Student: The site has a tyrosine on a loop, next to strands that carry another tyrosine and exposed leucines. The target is a carbohydrate-binding domain-containing protein from Bacillota, possibly just one domain of it, and the binder is a nanobody.

Target: MKITGGTYNVGSTLDAFEANDSISISDGSFNITTNKDGFHCENDEAEGTITITGGTFTINGASDGIQVCALLQIDGGDFNITAAEGLEATYILINDGNITINASDDGINASTKTNAYETAIEINGGYLNVAVGQGDTDALDANGSIYVNGGTINVTAQMSSFDYDGKAEFNGGTIIINGQEVTEIPQSMMGGGMRGGMGGGRRGY

Starting nanobody: EVQLVESGGGVVQPGGSLRLSCVASRIDVSLTANAWYRQTPGNQRDWLATIIRSGSTTYADSVKGRFTVSRDNAKNTVYLQMNSLRPEDTALYYCRDFGGQYWGQGTLVTVSS

Modelled complex:
Amino acid sequence: MKITGGTYNVGSTLDAFEANDSISISDGSFNITTNKDGFHCENDEAEGTITITGGTFTINGASDGIQVCALLQIDGGDFNITAAEGLEATYILINDGNITINASDDGINASTKTNAYETAIEINGGYLNVAVGQGDTDALDANGSIYVNGGTINVTAQMSSFDYDGKAEFNGGTIIINGQEVTEIPQSMMGGGMRGGMGGGRRGY
Amino acid sequence: EVQLVESGGGVVQPGGSLRLSCVASRIDVSLTANAWYRQTPGNQRDWLATIIRSGSTTYADSVKGRFTVSRDNAKNTVYLQMNSLRPEDTALYYCRDFGGQYWGQGTLVTVSS
Repeated sequence: MKITGGTYNVGSTLDAFEANDSISISDGSFNITTNKDGFHCENDEAEGTITITGGTFTINGASDGIQVCALLQIDGGDFNITAAEGLEATYILINDGNITINASDDGINASTKTNAYETAIEINGGYLNVAVGQGDTDALDANGSIYVNGGTINVTAQMSSFDYDGKAEFNGGTIIINGQEVTEIPQSMMGGGMRGGMGGGRRGY
Repeated sequence: EVQLVESGGGVVQPGGSLRLSCVASRIDVSLTANAWYRQTPGNQRDWLATIIRSGSTTYADSVKGRFTVSRDNAKNTVYLQMNSLRPEDTALYYCRDFGGQYWGQGTLVTVSS
């Protein structure tokens, strides 16, 4: 599926946009209300990707805003997502964009669906506002690693801001958690295995 | 200052090949994703290819199967191998490093008979 522009107003009880191979979006205006996924790619091969380089996206009521088996790549666009989970893929690559997520469960969730990619969240740029609801929810959740190399990540989370099973690396950018700028990604109780208090000023590895 | 310097552009006949290079200084291209874009007159820059930190690659449909992005971390250099070139590939080609949102100055590719 390839979309290069247009205006889409979709109301659905099922996935609003679904492909069995891949989805590529370079521009367009999307206003989606759905009970399932805003965008869904079911292909679990390395080519099972959603690639978004531009456009304006408003997604409401969704189970997942955007769900991909292998790779979700966002290189630009304006996103306003209200869903149970904002973004879900094996590898989530955010290179640029203005992304607002209000999730009742996980904001950004890297979950292993294929072995074609590492299970990870990689943020290289953009402006991310991620708010999650009460309970056992994570703003950024990875069954693998989290890499932050640039951009601004503004998290609102009552219980957990970052949860990861592998590495956390903070090489650049700005992370704000509940109004406080941090100098390292918070230690994960499930990953890393770190004991004691936080090491102030230390970057993640 | 951080610099990305593209080279390898030129004039080529349809069906020909070119290899573009993007040499980075004062940043490490291996830590982030790098991409190639192109710009035709009167249009915005179009994304072509991305290489992520692990070395995996993604491509725009218009170039998939014809273009290959690669990276030599030891030389701090990103490449674009362009095969089976068409007149519509005529453009100014840019490399981009996403970690600091850096752009090169561009290298011109002209495909004409």

Tutor: That loop tyrosine is the target's Y117, numbering sequentially along each chain. With Y91, L71 and L93 it offers nonpolar surface, while Q73, D75, N95, N124 and N149 offer hydrogen bonds. All structures and binding outcomes here are computed, not measured. Each variant is built on the best design so far, the incumbent, and compared with it.

Student: What does L31I do in the binder's CDR1?

Tutor: Predicted binding is stronger. Residue 31 keeps its backbone hydrogen bond to the target's N149 and now also rests against N171. Isoleucine branches closer to the backbone than leucine, which probably suits that surface. This becomes the incumbent.

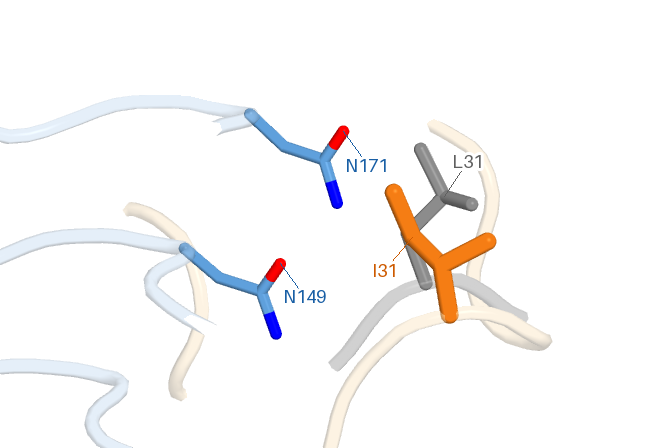
L31I beside the target's N149 and N171, with the old side chain gray, the new one orange and target residues blue. Throughout, dashed lines are the polar contacts of just the one model drawn; a bond that most other predictions lack is treated as absent in the text.

Student: And T58V+Q101F, in CDR2 and CDR3?

Tutor: Predicted binding is far weaker, with no reliable pose. In the incumbent, T58 hydrogen-bonds to the target's Q73, and Q101 to the backbone of its N95 and N124. Neither new side chain can make such bonds, though either substitution could be responsible.

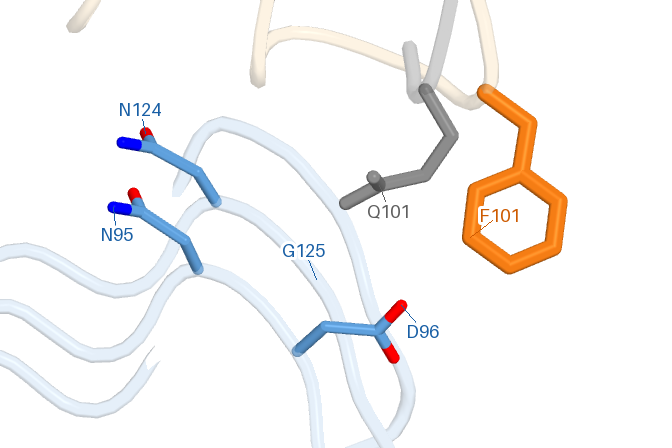
Q101F overlaid on the earlier pose, near the target's N95, D96, N124 and G125.

Student: How about T50I+F98P+G99R, in the same loops?

Tutor: It gives weaker predicted binding. I50 trades a hydrogen bond to the target's Q73 for packing on L71, P98 keeps N124 but loses N95, and R99 bonds to the N149 backbone. The binder shifts: its framework Y37 gains bonds to the target's Q73 and D75, while its T58 loses Q73 and its Q101 loses N95. The gains apparently don't cover the losses.

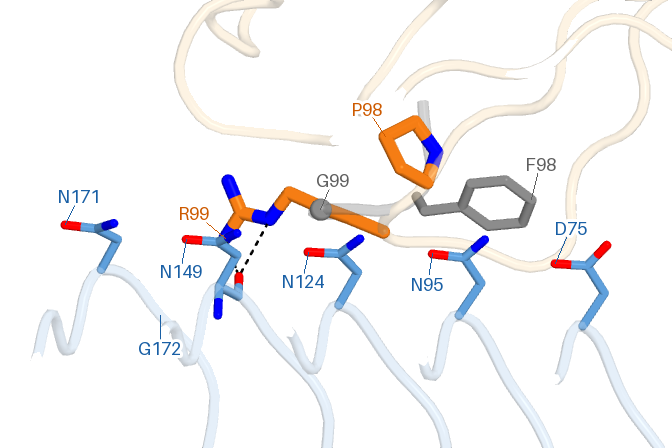
F98P and G99R near the target's D75, N95, N124 and N149.

Student: What about T57I, in CDR2?

Tutor: Predicted binding is essentially unchanged, so the incumbent stays. Neither side chain holds a steady contact with the target. The binder's A33 loses the target's L93 and E122, and its S56 loses Y117; the contacts don't explain why this costs so little.

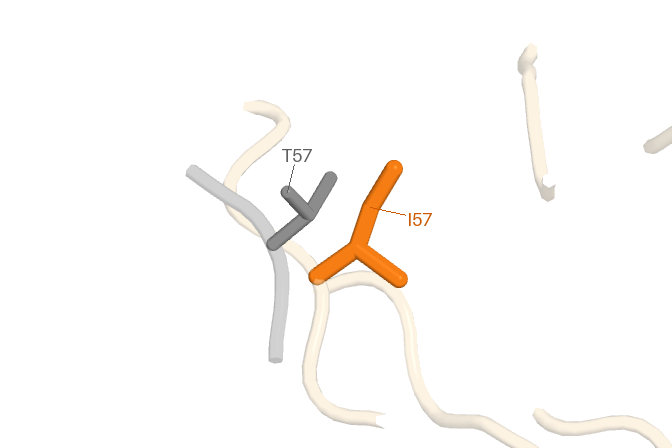
T57I, with no target residue close enough to draw.

Student: What happens with T32Q+R53Y, in CDR1 and CDR2?

Tutor: Predicted binding becomes much weaker, and the model can't place the binder with confidence. T32 lay against the target's N149, while R53 lay on Y147 and formed a salt bridge with E169. Tyrosine can't supply that charge, and glutamine may be too long for position 32.

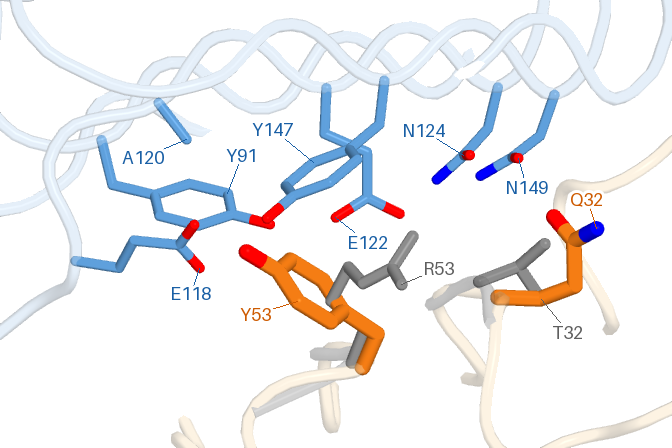
T32Q and R53Y overlaid on the earlier pose, near the target's E122, N124, Y147 and N149.

Student: And T32A+I52L+F98Y, one in each CDR?

Tutor: Predicted binding is far stronger, making this the incumbent. Y98 keeps the ring's packing on the target's N95 and N124, and its hydroxyl adds a hydrogen bond to D75. L52 sits on Y91 and Y117 as isoleucine did, and A32 only grazes the target where threonine pressed on N149. The binder loses T58's bond to the target's Q73 and R96's salt bridge to D96. The new bond plausibly helps, but this variant can't divide the credit.

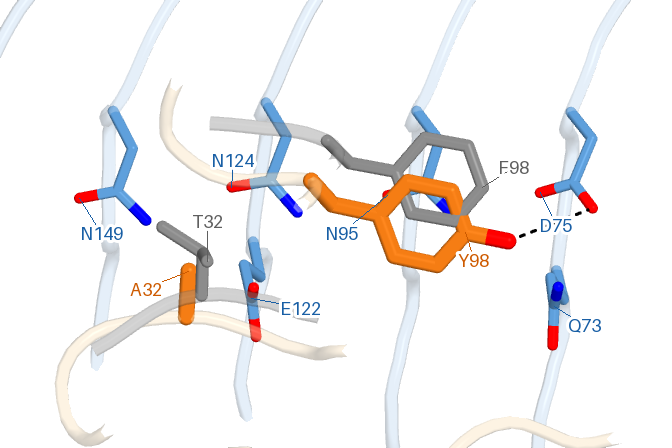
F98Y and T32A near the target's D75, N95, N124 and N149.

Student: What does S54T do in CDR2?

Tutor: Predicted binding is about the same. The extra methyl turns a glancing touch on the target's E118 into packing, apparently worth little against a charged loop residue. S54 stays.

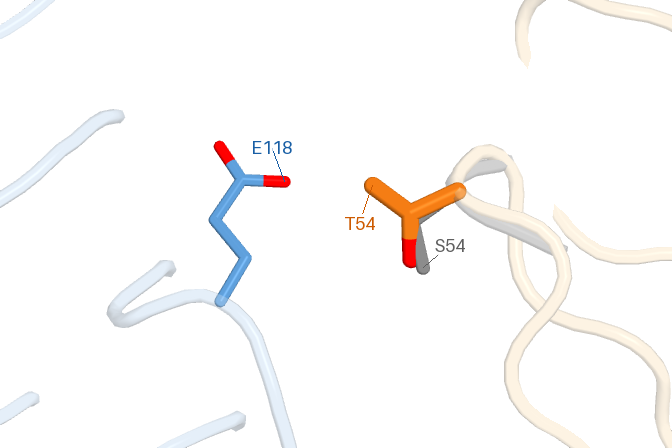
S54T beside the target's E118.

Student: How does S56Q+Y98Q+G99L fare?

Tutor: Much weaker binding is predicted, in a shifted pose. Q56 loses the target's Y117, Q98 loses D75 and merely brushes N95 and N124, and L99 finds no steady partner. The binder's Q101 also lets go of the target's N124. A flexible amide is probably a poor replacement for a broad ring.

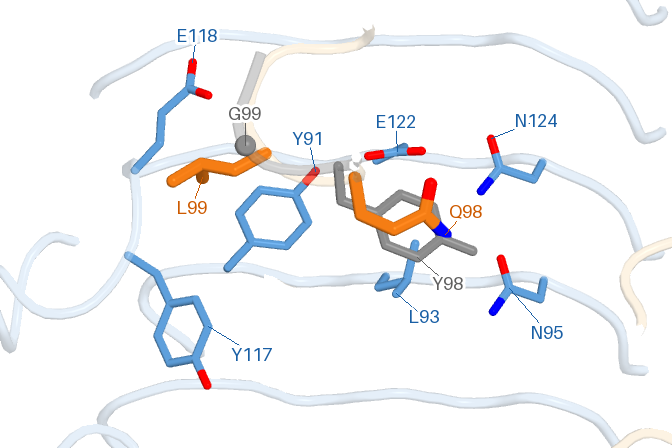
Y98Q and G99L, with the old binder laid onto the new pose, near the target's L93, N95 and N124.

Student: And I31H+S56M+Y98T?

Tutor: Predicted binding is far weaker. H31 keeps the backbone bond to the target's N149 but loses N171, M56 still meets Y117, and T98 has no steady contact, presumably being too short. The binder's R96 gains bonds to the target's N95 and D96, seemingly too little to compensate.

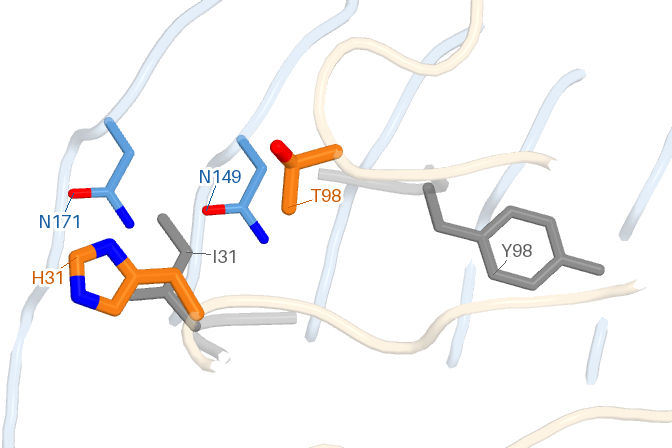
Y98T and I31H, with the old binder laid onto the new pose and the target's N149 and N171 drawn.

Student: What about L52I alone?

Tutor: Predicted binding is weaker. Both isomers pack on the target's Y91 and Y117, so the contacts don't explain it; leucine may simply fit the rings better. This reversal does suggest that I52L contributed to the earlier gain.

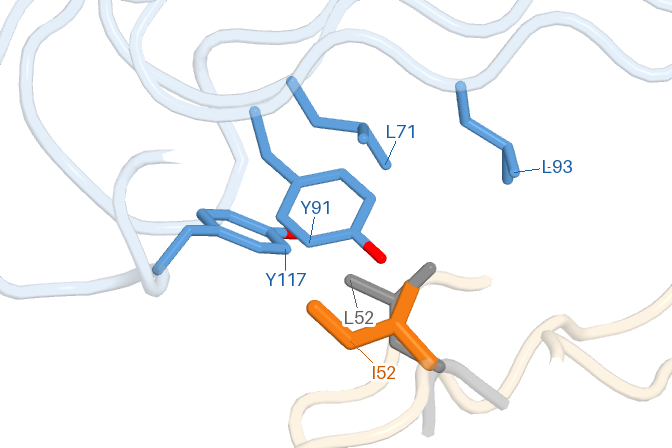
L52I among the target's L71, Y91, L93 and Y117.

Student: How about T58N+G99T+Q101T?

Tutor: That makes predicted binding much weaker. The pose shifts, although N58 still lies on the target's L71, and T99, like glycine, only skims N124 and N149. The clearest loss is at 101, where threonine appears too short for glutamine's bonds to the target's N95 and N124 backbone.

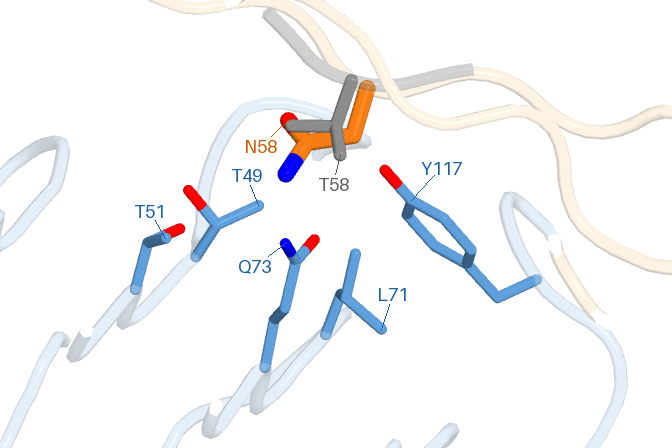
T58N near the target's T49, T51, L71, Q73 and Y117.

Student: And A33P+G99K, in CDR1 and CDR3?

Tutor: Predicted binding is far weaker, and no dependable pose emerges. A33 packed on the target's L93 and hydrogen-bonded to E122 through its backbone. Proline has no backbone NH to donate, and lysine adds bulk where glycine lay near the target's N124 and N149. Either could matter.

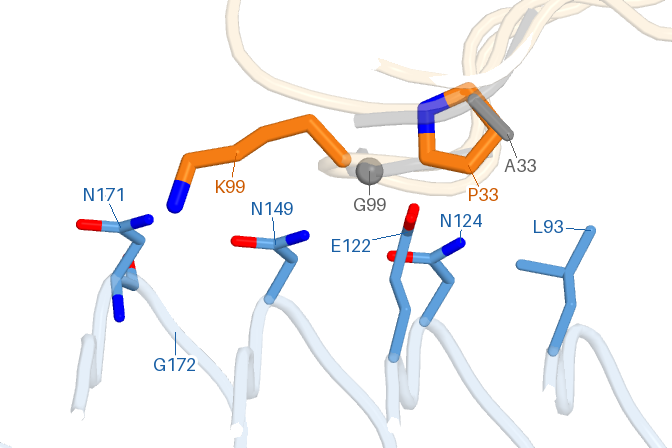
A33P and G99K overlaid on the earlier pose, near the target's L93, E122, N124 and N149.

Student: What does I31L+Y98I+Q101N give?

Tutor: Much weaker predicted binding, with the binder's placement uncertain. It reverses the substitution that gained the target's N171, removes the hydroxyl that bonded to D75, and shortens the amide that reached N95 and N124. Their separate costs are unknown.

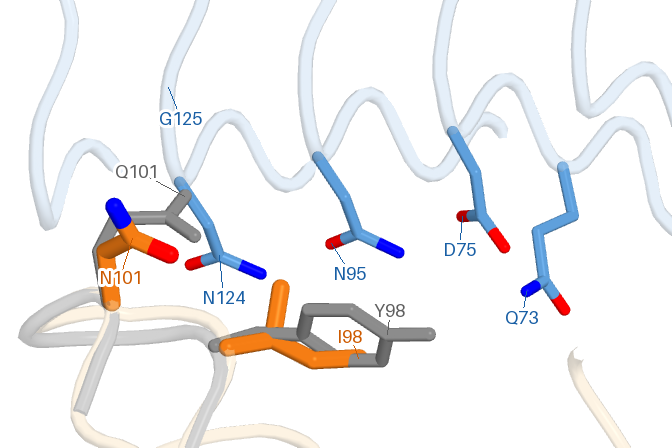
Y98I and Q101N overlaid on the earlier pose, near the target's Q73, D75, N95 and N124.

Student: And A33N+T50N+T57V?

Tutor: Predicted binding is far weaker, without a trustworthy pose. Asparagine may crowd the target's L93 where A33 fitted, and may not reproduce T50's hydrogen bond to the target's Q73. T57 only brushed the target's Y117 and earlier tolerated isoleucine, so valine is the least likely cause.

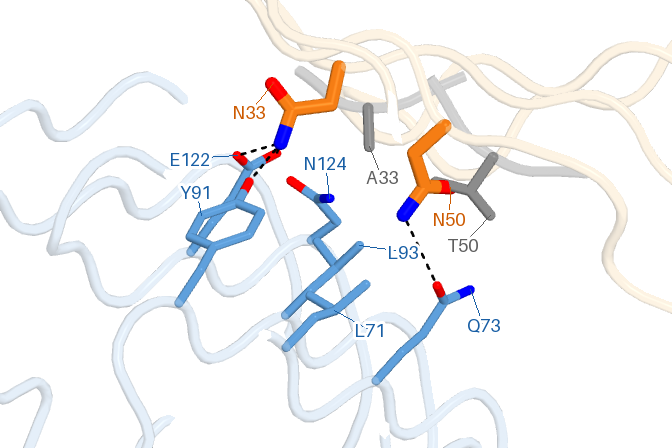
A33N and T50N near the target's L71, Q73, Y91, L93 and E122.

Student: What happens with I31L+Y98F?

Tutor: Predicted binding is much weaker. F98 packs on the target's D75, N95 and N124 but can't hydrogen-bond to D75, while L31 keeps N149 and loses N171. A carboxylate likely prefers a hydroxyl to a bare ring edge, though leucine at 31 probably shares the blame.

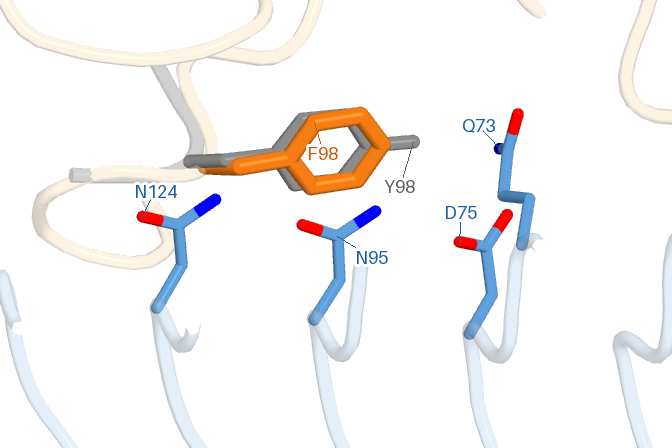
Y98F beside the target's Q73, D75, N95 and N124.

Student: And I31L+Y98W?

Tutor: Far weaker binding is predicted, and the model settles on no convincing pose. Tryptophan is larger and holds its hydrogen-bond donor elsewhere, so it may not reach the target's D75 as tyrosine does. Again, I31L prevents a clean attribution.

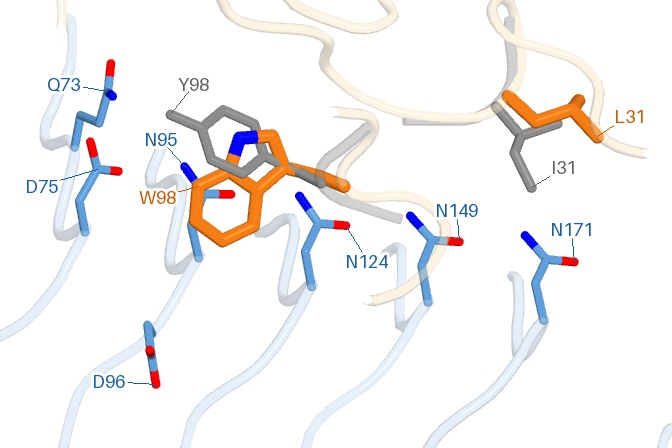
Y98W and I31L overlaid on the earlier pose, near the target's D75, N95, N124, N149 and N171.

Student: How about S56A+T58S, both in CDR2?

Tutor: Predicted binding is stronger, and this becomes the incumbent. A56 packs on the target's Y117 as serine did, while S58 only skims T49, L71 and Y117 where threonine pressed on L71. The binder's Y98 gains packing on the target's D75, though its R53 now lies near the like-charged K167. Smaller side chains may let the loop settle better, but neither substitution is isolated.

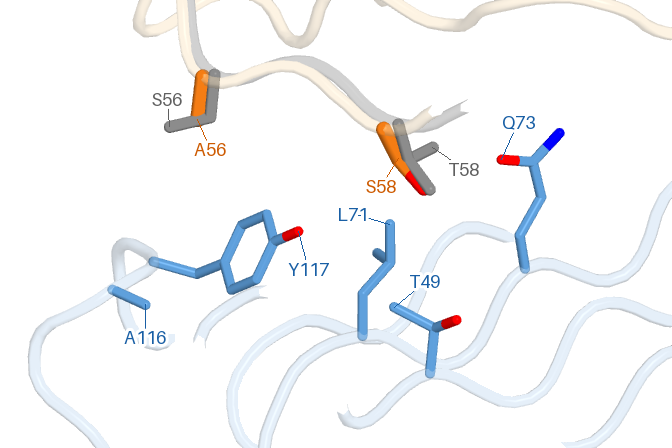
T58S and S56A near the target's T49, L71, Q73, A116 and Y117.

Student: Which design is best overall?

Tutor: That one, carrying L31I+T32A+I52L+S56A+T58S+F98Y. Its predicted binding is far stronger than the starting nanobody's, and its interface is modelled with confidence.

Final nanobody: EVQLVESGGGVVQPGGSLRLSCVASRIDVSIAANAWYRQTPGNQRDWLATILRSGATSYADSVKGRFTVSRDNAKNTVYLQMNSLRPEDTALYYCRDYGGQYWGQGTLVTVSS

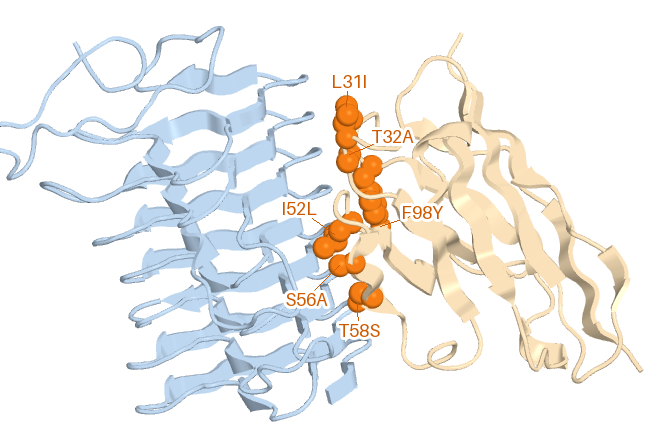
The final complex, with the target pale blue, the binder pale orange and side chains that differ from the start as orange spheres.

Student: So what does this target want from a binder?

Tutor: The predictions favor hydrogen bonds to its polar residues and well-shaped nonpolar groups on its tyrosines. Binder Y98 does two jobs, laying a ring on the target's N95 and N124 and bonding to Q73 and D75. Binder T50 also bonds to Q73, Y37 to D75, and W47 packs on the target's T51 and Q73. Glutamine at binder position 101 reaches the backbone of the target's N95 and N124, and arginine at 53 pairs with its E169.

The best-isolated preferences are for shape: isoleucine at binder position 31, against the target's N171, and leucine at 52, against its Y91 and Y117. Small residues appear favored at binder positions 32, 33, 56, 58 and 99, while 54 and 57 each tolerate a substitution without gain.

The predictions argue against enlarging those small residues or replacing the binder's T50, R53, Y98 or Q101, although that evidence comes from combined substitutions.